The binder, a nanobody, covers a helix, a strand and the adjoining loops on an SCP2 domain-containing protein from Nocardia. This surface mixes charged side chains, hydrophobic patches and exposed backbone.

Target sequence: MAATSKLEYVSPEWLDAVASIVAGLLRGHDLDALDYCLCEDLTDPPPGRANTPAGTLSWFIRIRDNTFEVGGGTVDEPTVRIVADYATHHDLSRRIWAGNPDAIAAARHRRHLATTSGQLRVEGDLPAAPPTIRELITHLHDPVAEITA

Starting binder: DVQLVESGGGLVQPGGSLRLSCAYSGSSFYIHGSDWYRQAPGKERELVAGIDSGFLEQADSTNYADSVKGRFTISRDSAKNTVYLQMNSLKPEDTAVYYCNALMRRRYRARQYWGQGTQVTVSS

The two are predicted to dock like this:
């Protein structure tokens, strides 16, 4: 099949594409009931890629007031913040699960090791997220991995 | 500046038909899709039918709640900025306020818009 162009991680074009994916995944859900913000702060990004004063490459998904936004940069008080080493998280975010138990188990194992080593930290209670948010996060993975260079 | 206006509700006998319309007004750049919800007294609002926009001549994708499959059909007329819900073989259980909903995106942001609702009453 023809090669699909991939987008630079957290670039404006990547954020636009992710917003399109999020729009499709939120169809059929009542956004009135949601007030949530997931922020990822990626540490030690490649030179020239940081988009915050703290030197991270950051992006977020915010749902509030019947609106969602996928944006670059960090937010002050998200509902959940993921702080992760760029190299580790970039690698994990590009792996296709495709319902493959071995790929999923490997991804969970790598995430566990990253957490134990301090390469990944979650601030806030991600498991307590509303069902719609948990479904969004789960189903967002593969489409985003497919577009990420 | 976007408004959704429902019409076509009313009182109908069991077994009858109604067609609901949801017209979009204001400037819109992109509509990802439109949904119909309903809320009966004392019940939670539930999804009834949805339609995702197809690209060019690609067919629109539709979905339905199990309780209305085979009786209701959602469709759209892009030239008129209108989504329709054809409701056939109506039952008393279909009595509810019906709301249309649209998710509209411009680049990084999207907003969900709701109509004010139209009453459908199925009564002998």
């Amino acid at each position: 099949m023809a090669a699909t162009s991939k987008l630079e991680y957290v670039s404006p074009e990547w954020l636009d594409a992710v917003a399109s994916i999020v729009a499709g995944l939120l169809r059929g859900h009542d956004l009135d009931a949601l007030d949530y913000c997931l922020c990822e702060d990626l540490t030690d990004p490649p030179p020239g890629r940081a988009n915050t004063p703290a030197g991270t490459l950051s992006w977020f998904i915010r749902i509030r007031d019947n609106t969602f936004e996928v944006g670059g940069g960090t937010v002050d008080e998200p509902t959940v913040r993921i702080v992760a080493d760029y190299a580790t998280h970039h690698d994990l975010s590009r792996r296709i699960w495709a319902g493959n138990p071995d790929a999923i188990a490997a991804a969970r194992h790598r995430r566990h090791l990253a957490t134990t080593s301090g390469q990944l930290r979650v601030e806030g209670d991600l498991p307590a997220a509303p069902p719609t948010i948990r479904e969004l996060i789960t189903h967002l993975h593969d489409p985003v991995a497919e577009i990420t260079a | 500046d976007v408004q959704l206006v429902e019409s076509g509700g009313g009182l109908v006998q069991p077994g009858g038909s109604l067609r609901l319309s949801c017209a979009y007004s204001g400037s819109s750049f992109y509509i990802h899709g439109s949904d119909w919800y309903r809320q009966a007294p004392g019940k939670e609002r539930e999804l009834v039918a949805g339609i995702d926009s197809g690209f060019l001549e690609q067919a629109d994708s539709t979905n339905y709640a199990d309780s209305v499959k085979g009786r209701f059909t959602i469709s759209r007329d892009s030239a008129k900025n209108t989504v329709y819900l054809q409701m056939n073989s109506l039952k008393p259980e279909d009595t509810a306020v019906y709301y249309c909903n649209a998710l509209m995106r411009r680049r990084y942001r999207a907003r969900q818009y709701w109509g004010q609702g139209t009453q459908v009453t199925v009564s002998s």

All structures and rankings here are computed predictions, untested by experiment. Numbering runs sequentially along each chain, with no antibody scheme, and residues are the binder's unless assigned to the target. Each variant is built from and compared with the reference, the best design so far.

Initially, Asp35 in CDR1 and Asp52 in CDR2 form salt bridges with target Arg27. CDR3 lies against the helix and pairs its backbone with target Asn66, Phe68 and Val70.

## Variant 1

With asparagine in place of Gly50, valine in place of Leu103 and lysine in place of Arg109, the design ranks far worse. No reliable complex is predicted. Leu103 rests against target Ala23, Arg27 and Phe68 in the reference, and the shorter valine may not reach them, though any of the mutations could be responsible.

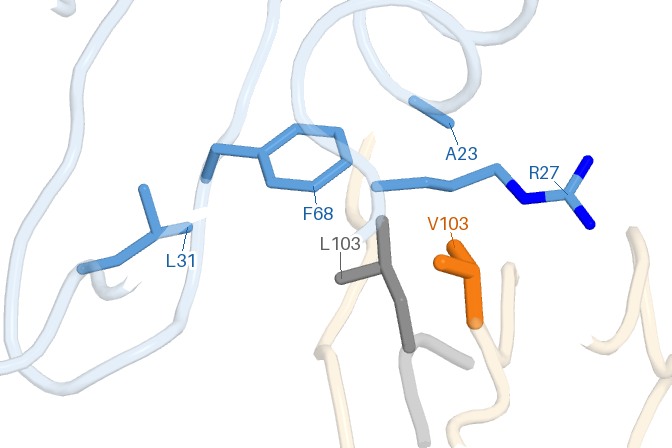
Valine (orange) in place of Leu103 (gray), with target Ala23, Arg27, Leu31 and Phe68 (blue). Here and below, any dashes link polar atoms that lie close in one sampled model; the text counts only contacts that most of the models share.

## Variant 2

Tyrosine in place of Asp52, histidine in place of Arg105 and leucine in place of Arg107 rank far worse together. The binder's placement becomes uncertain, plausibly because the charges that pair Asp52 with target Arg27 and Arg105 with target Asp16 are both removed.

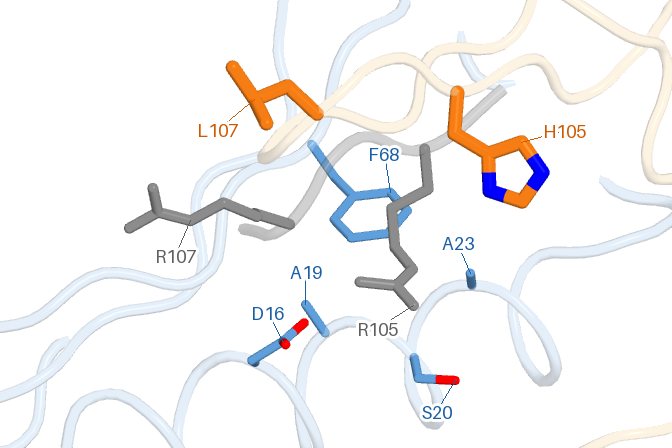
His105 and Leu107 overlaid on the reference pose, near target Asp16, Ala19 and Ser20.

## Variant 3

This variant has phenylalanine in place of Ser34, proline in place of Arg107 and glycine in place of Ala110. It ranks better and becomes the reference.

Positions 34 and 110 keep their backbone hydrogen bonds to target Arg27 and Phe68, respectively, although glycine gives up alanine's packing. Arg105 gains a hydrogen bond to target Ser20 and Tyr108 one to target Asp16, while Arg111 loses its bond to target Asp65. Proline hardly meets the target, so it may act with glycine by reshaping CDR3, but their effects are not isolated.

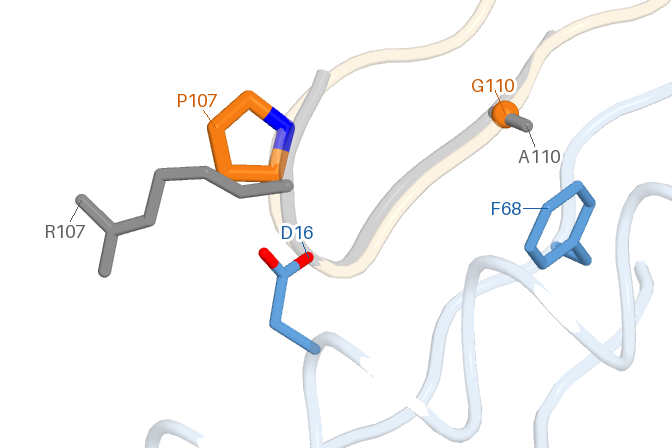
Gly110 and Pro107 with target Asp16 and Phe68.

## Variant 4

Alanine in place of Gln58, serine in place of Arg109 and lysine in place of Gln112 give a design that ranks better, and all three carry forward.

Gln112 donates hydrogen bonds to the backbone of target His29 and Leu31, whereas Lys112 reaches that of target Leu26, Arg27 and His29. Carbonyls exposed at a helix's end suit a positive charge, which may explain the gain. Ser109 still touches target Glu69 without arginine's salt bridge, and position 58 makes no lasting contact. Elsewhere, Tyr37 and Trp114 gain hydrogen bonds to target Arg27 and Asn66, respectively.

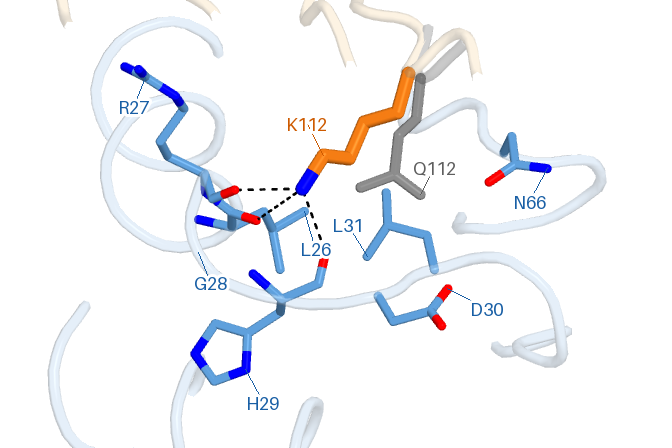
Lysine in place of Gln112, with target Leu26, Arg27, His29 and Leu31.

## Variant 5

Carrying arginine in place of Asp52, glycine in place of Leu56 and glycine in place of Tyr108, the binder ranks far worse. Arg52 sets a positive charge beside target Arg27 where a salt bridge used to be. Gly108 keeps the backbone bonds but loses the ring's contact with target Pro12, Leu15 and Asp16. Both changes probably hurt, while position 56 lies off the interface.

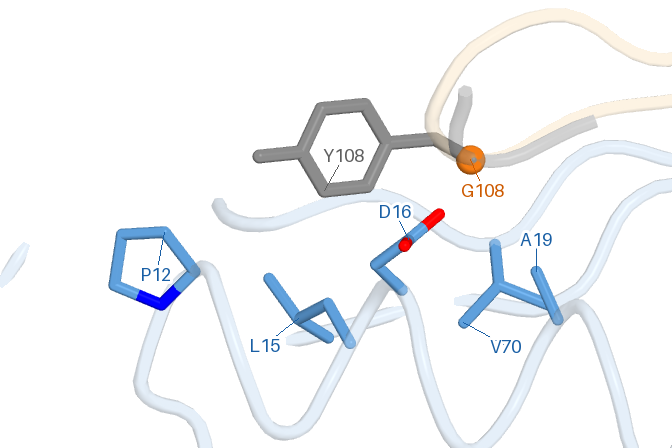
Glycine in place of Tyr108, with target Pro12, Leu15 and Asp16.

## Variant 6

Next come methionine in place of Phe55, aspartate in place of Tyr108 and proline in place of Lys112. The result ranks far worse, with no dependable binding geometry. Asp108 may be repelled by target Asp16, and proline has neither lysine's amine nor a backbone NH to donate hydrogen bonds.

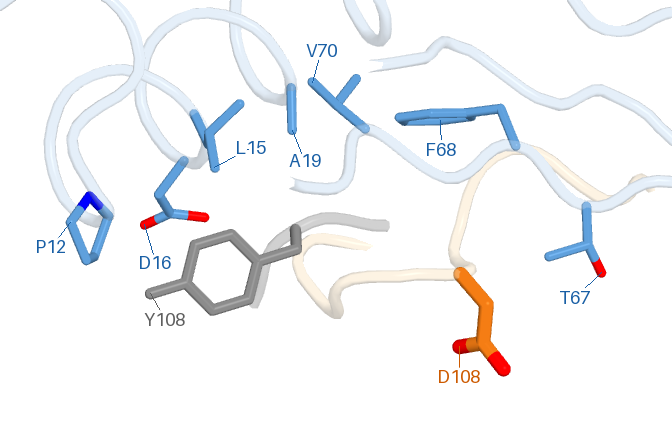
Asp108 overlaid on the reference pose, near target Pro12, Leu15 and Asp16.

## Variant 7

Glutamate in place of Asp52, threonine in place of Phe55 and arginine in place of Gly110 also rank far worse. The prediction cannot settle on a complex. Glutamate keeps the charge but may be too long for the bridge to target Arg27, and Arg110 may crowd target Phe68.

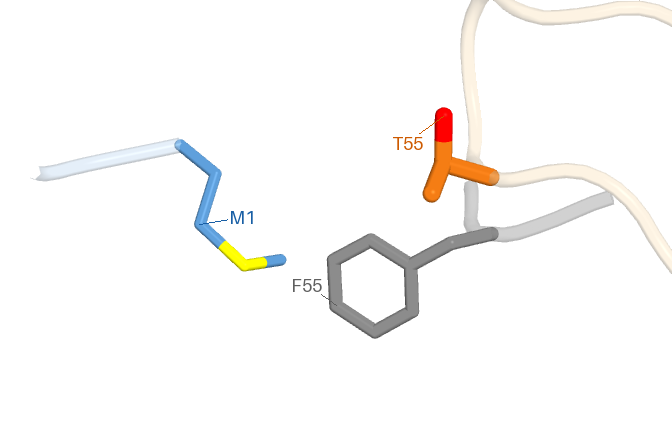
Thr55 overlaid on the reference pose, with target Met1.

## Variant 8

With phenylalanine in place of Ser109, serine in place of Gly110 and lysine in place of Arg111, the ranking is far worse. No convincing pose emerges. In the reference this stretch runs along target Phe68 and Glu69, so the mutations may disturb its backbone pairing.

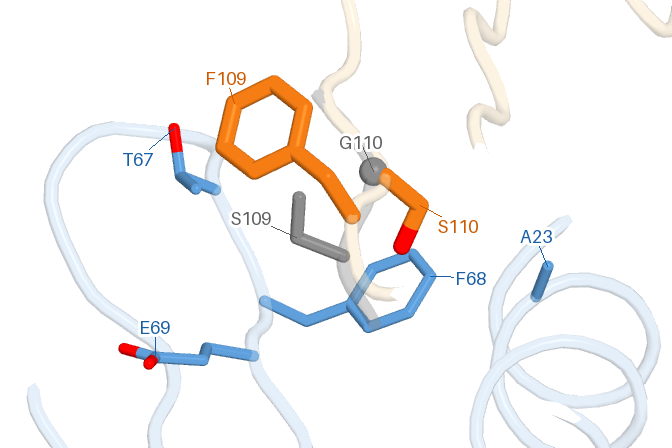
Ser110 and Phe109 overlaid on the reference pose, near target Phe68 and Glu69.

## Variant 9

Here the binder takes valine in place of Phe34, leucine in place of Phe55 and glutamine in place of Lys112, and ranks worse. Glutamine returns to its earlier partners, and positions 34, 37, 51 and 112 all lose hydrogen bonds to target Arg27. A looser hold on that arginine is the likely cost.

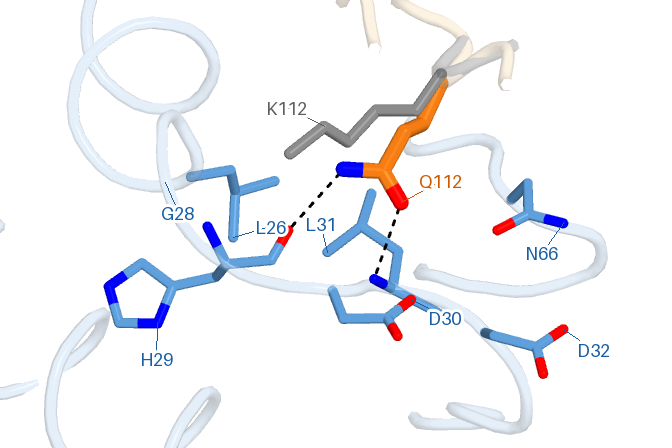
Glutamine in place of Lys112, with target Leu26, His29 and Leu31.

## Variant 10

Combining tyrosine in place of Ile51, threonine in place of Pro107 and isoleucine in place of Gly110 ranks far worse. The complex is too uncertain to read. Tyrosine might shift the backbone that bonds to target Arg27, and branched isoleucine may fit poorly against target Phe68.

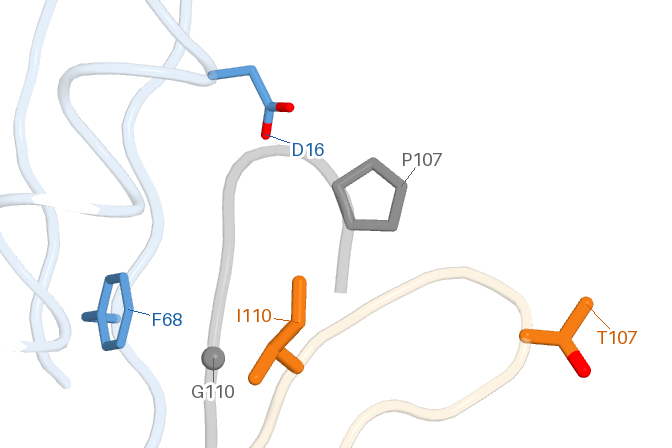
Ile110 and Thr107 overlaid on the reference pose, near target Asp16 and Phe68.

## Variant 11

The mutations are lysine in place of Gly33, tyrosine in place of Phe55 and phenylalanine in place of Tyr108. The variant ranks far worse and cannot be placed reliably. Phenylalanine preserves the ring at 108, so suspicion falls on Lys33, which would add bulk and like charge near target Arg27, though the missing hydroxyl may matter too.

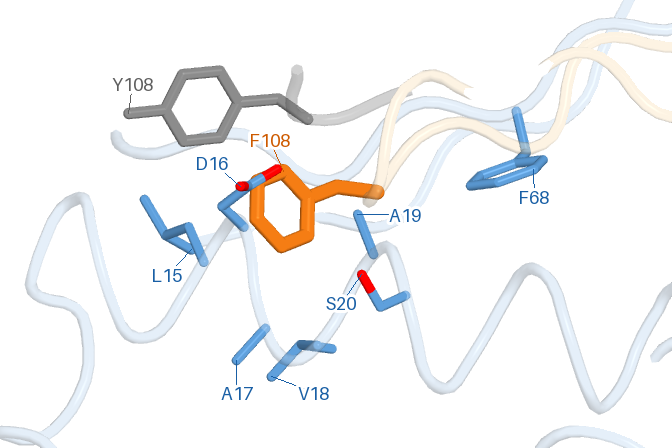
Phe108 overlaid on the reference pose, near target Leu15, Asp16 and Ala19.

## Variant 12

Serine in place of Gly33, proline in place of Gly50 and valine in place of Pro107 leave the design ranking far worse. Ser33 now leans on target Arg27, while Tyr37 and Trp114 lose hydrogen bonds to target His29 and Asn66. These modest shifts do not explain so large a drop, and strain from Pro50 is one possibility.

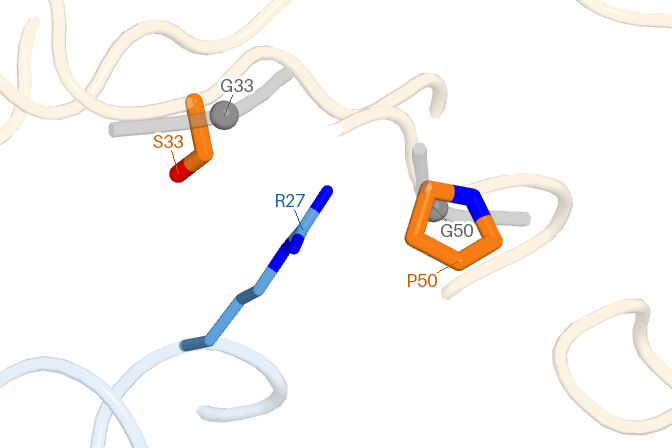
Ser33 and Pro50 with target Arg27.

## Variant 13

Given tryptophan in place of Phe55, glutamate in place of Tyr108 and aspartate in place of Ser109, the binder ranks far worse. Its position is unresolved, perhaps because the ring at 108 is gone and the new acids would face target Asp16 and Glu69.

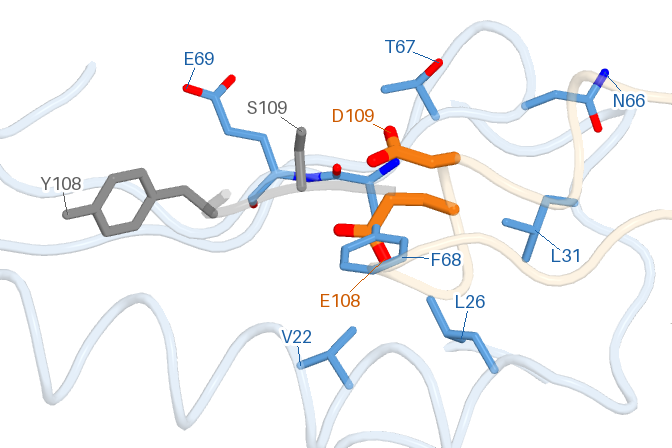
Glu108 and Asp109 overlaid on the reference pose, with target Thr67, Phe68 and Glu69.

## Variant 14

A variant with phenylalanine in place of His32, serine in place of Phe34 and tryptophan in place of Tyr108 ranks worse. Phe32 adds packing against target Ala23 and Gly24, Ser34 keeps the backbone bond to target Arg27, and Trp108 still covers target Leu15 and Asp16. Apart from Trp114 losing its bond to target Asn66, the contacts offer little explanation.

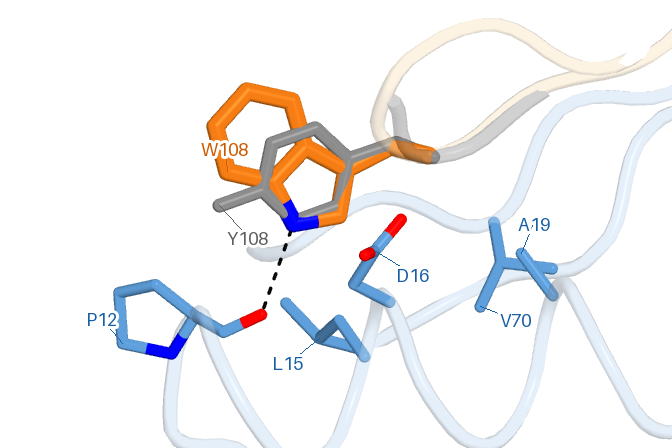
Tryptophan in place of Tyr108, with target Pro12, Leu15 and Asp16.

## Variant 15

Arginine in place of Ser109, tyrosine in place of Arg111 and arginine in place of Lys112 rank far worse, yielding no trustworthy complex. Earlier references accommodate Arg109, which points toward the other mutations. Arginine's broad tip may not fit the target carbonyls that surround Lys112.

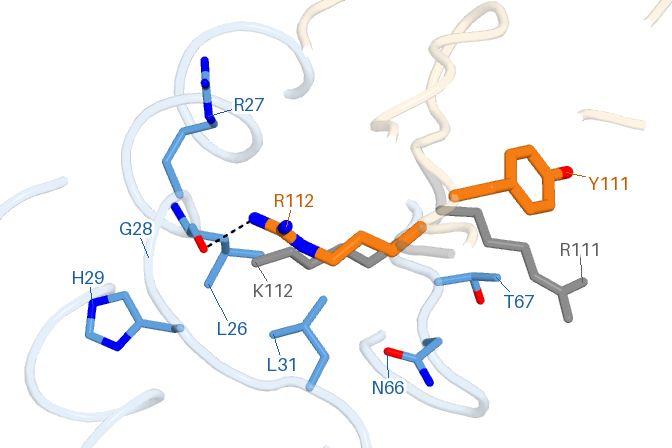
Arg112 and Tyr111 overlaid on the reference pose, near target Leu26, Arg27, His29 and Asn66.

## Variant 16

With serine in place of Asp35, phenylalanine in place of Tyr108 and aspartate in place of Ser109, the design ranks far worse. No clear arrangement is predicted. Serine cannot replace the salt bridge to target Arg27, and Asp109 may repel target Glu69.

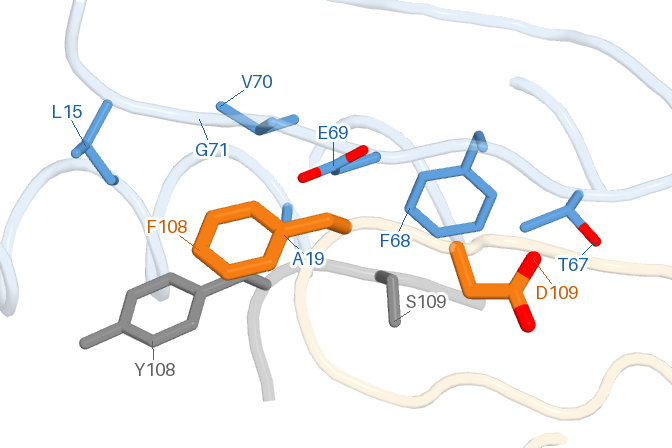
Phe108 and Asp109 overlaid on the reference pose, near target Leu15, Glu69 and Val70.

## The resulting design

The best design is variant 4, which carries Phe34, Ala58, Pro107, Ser109, Gly110 and Lys112. It ranks far better than the start, and its interface is predicted with moderate confidence.

Final binder: DVQLVESGGGLVQPGGSLRLSCAYSGSSFYIHGFDWYRQAPGKERELVAGIDSGFLEAADSTNYADSVKGRFTISRDSAKNTVYLQMNSLKPEDTAVYYCNALMRRPYSGRKYWGQGTQVTVSS

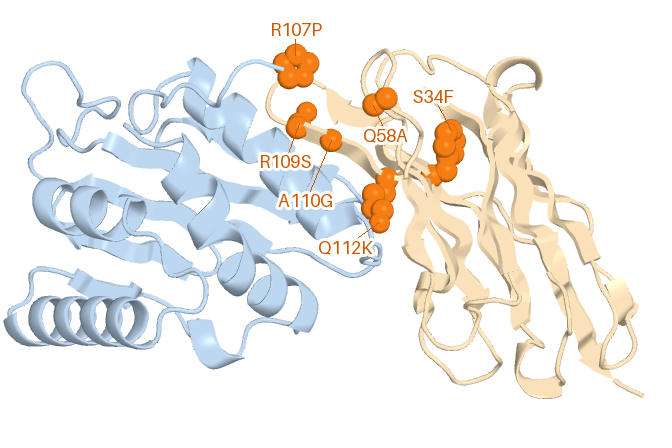
The final complex, with the target pale blue, the binder pale orange and side chains that differ from the start as orange spheres.

The predictions favor a binder that surrounds target Arg27 with aspartates at 35 and 52 and backbone bonds from Phe34 and Ile51. In CDR3 they favor lysine at 112 for the helix's end, glycine at 110 and serine at 109 along the strand, and Leu103, Arg105 and Tyr108 against the helix. Framework Tyr37, Arg45 and Trp114 hold the loop around target Asp30.

Because the mutations come in groups, each preference is an inference. The rankings argue against removing the acids that face target Arg27 or adding positive charge at 33 or 52. They also disfavor acids at 108 and 109, loss of Tyr108, bulk at 110, and replacement of the glycines at 33 and 50.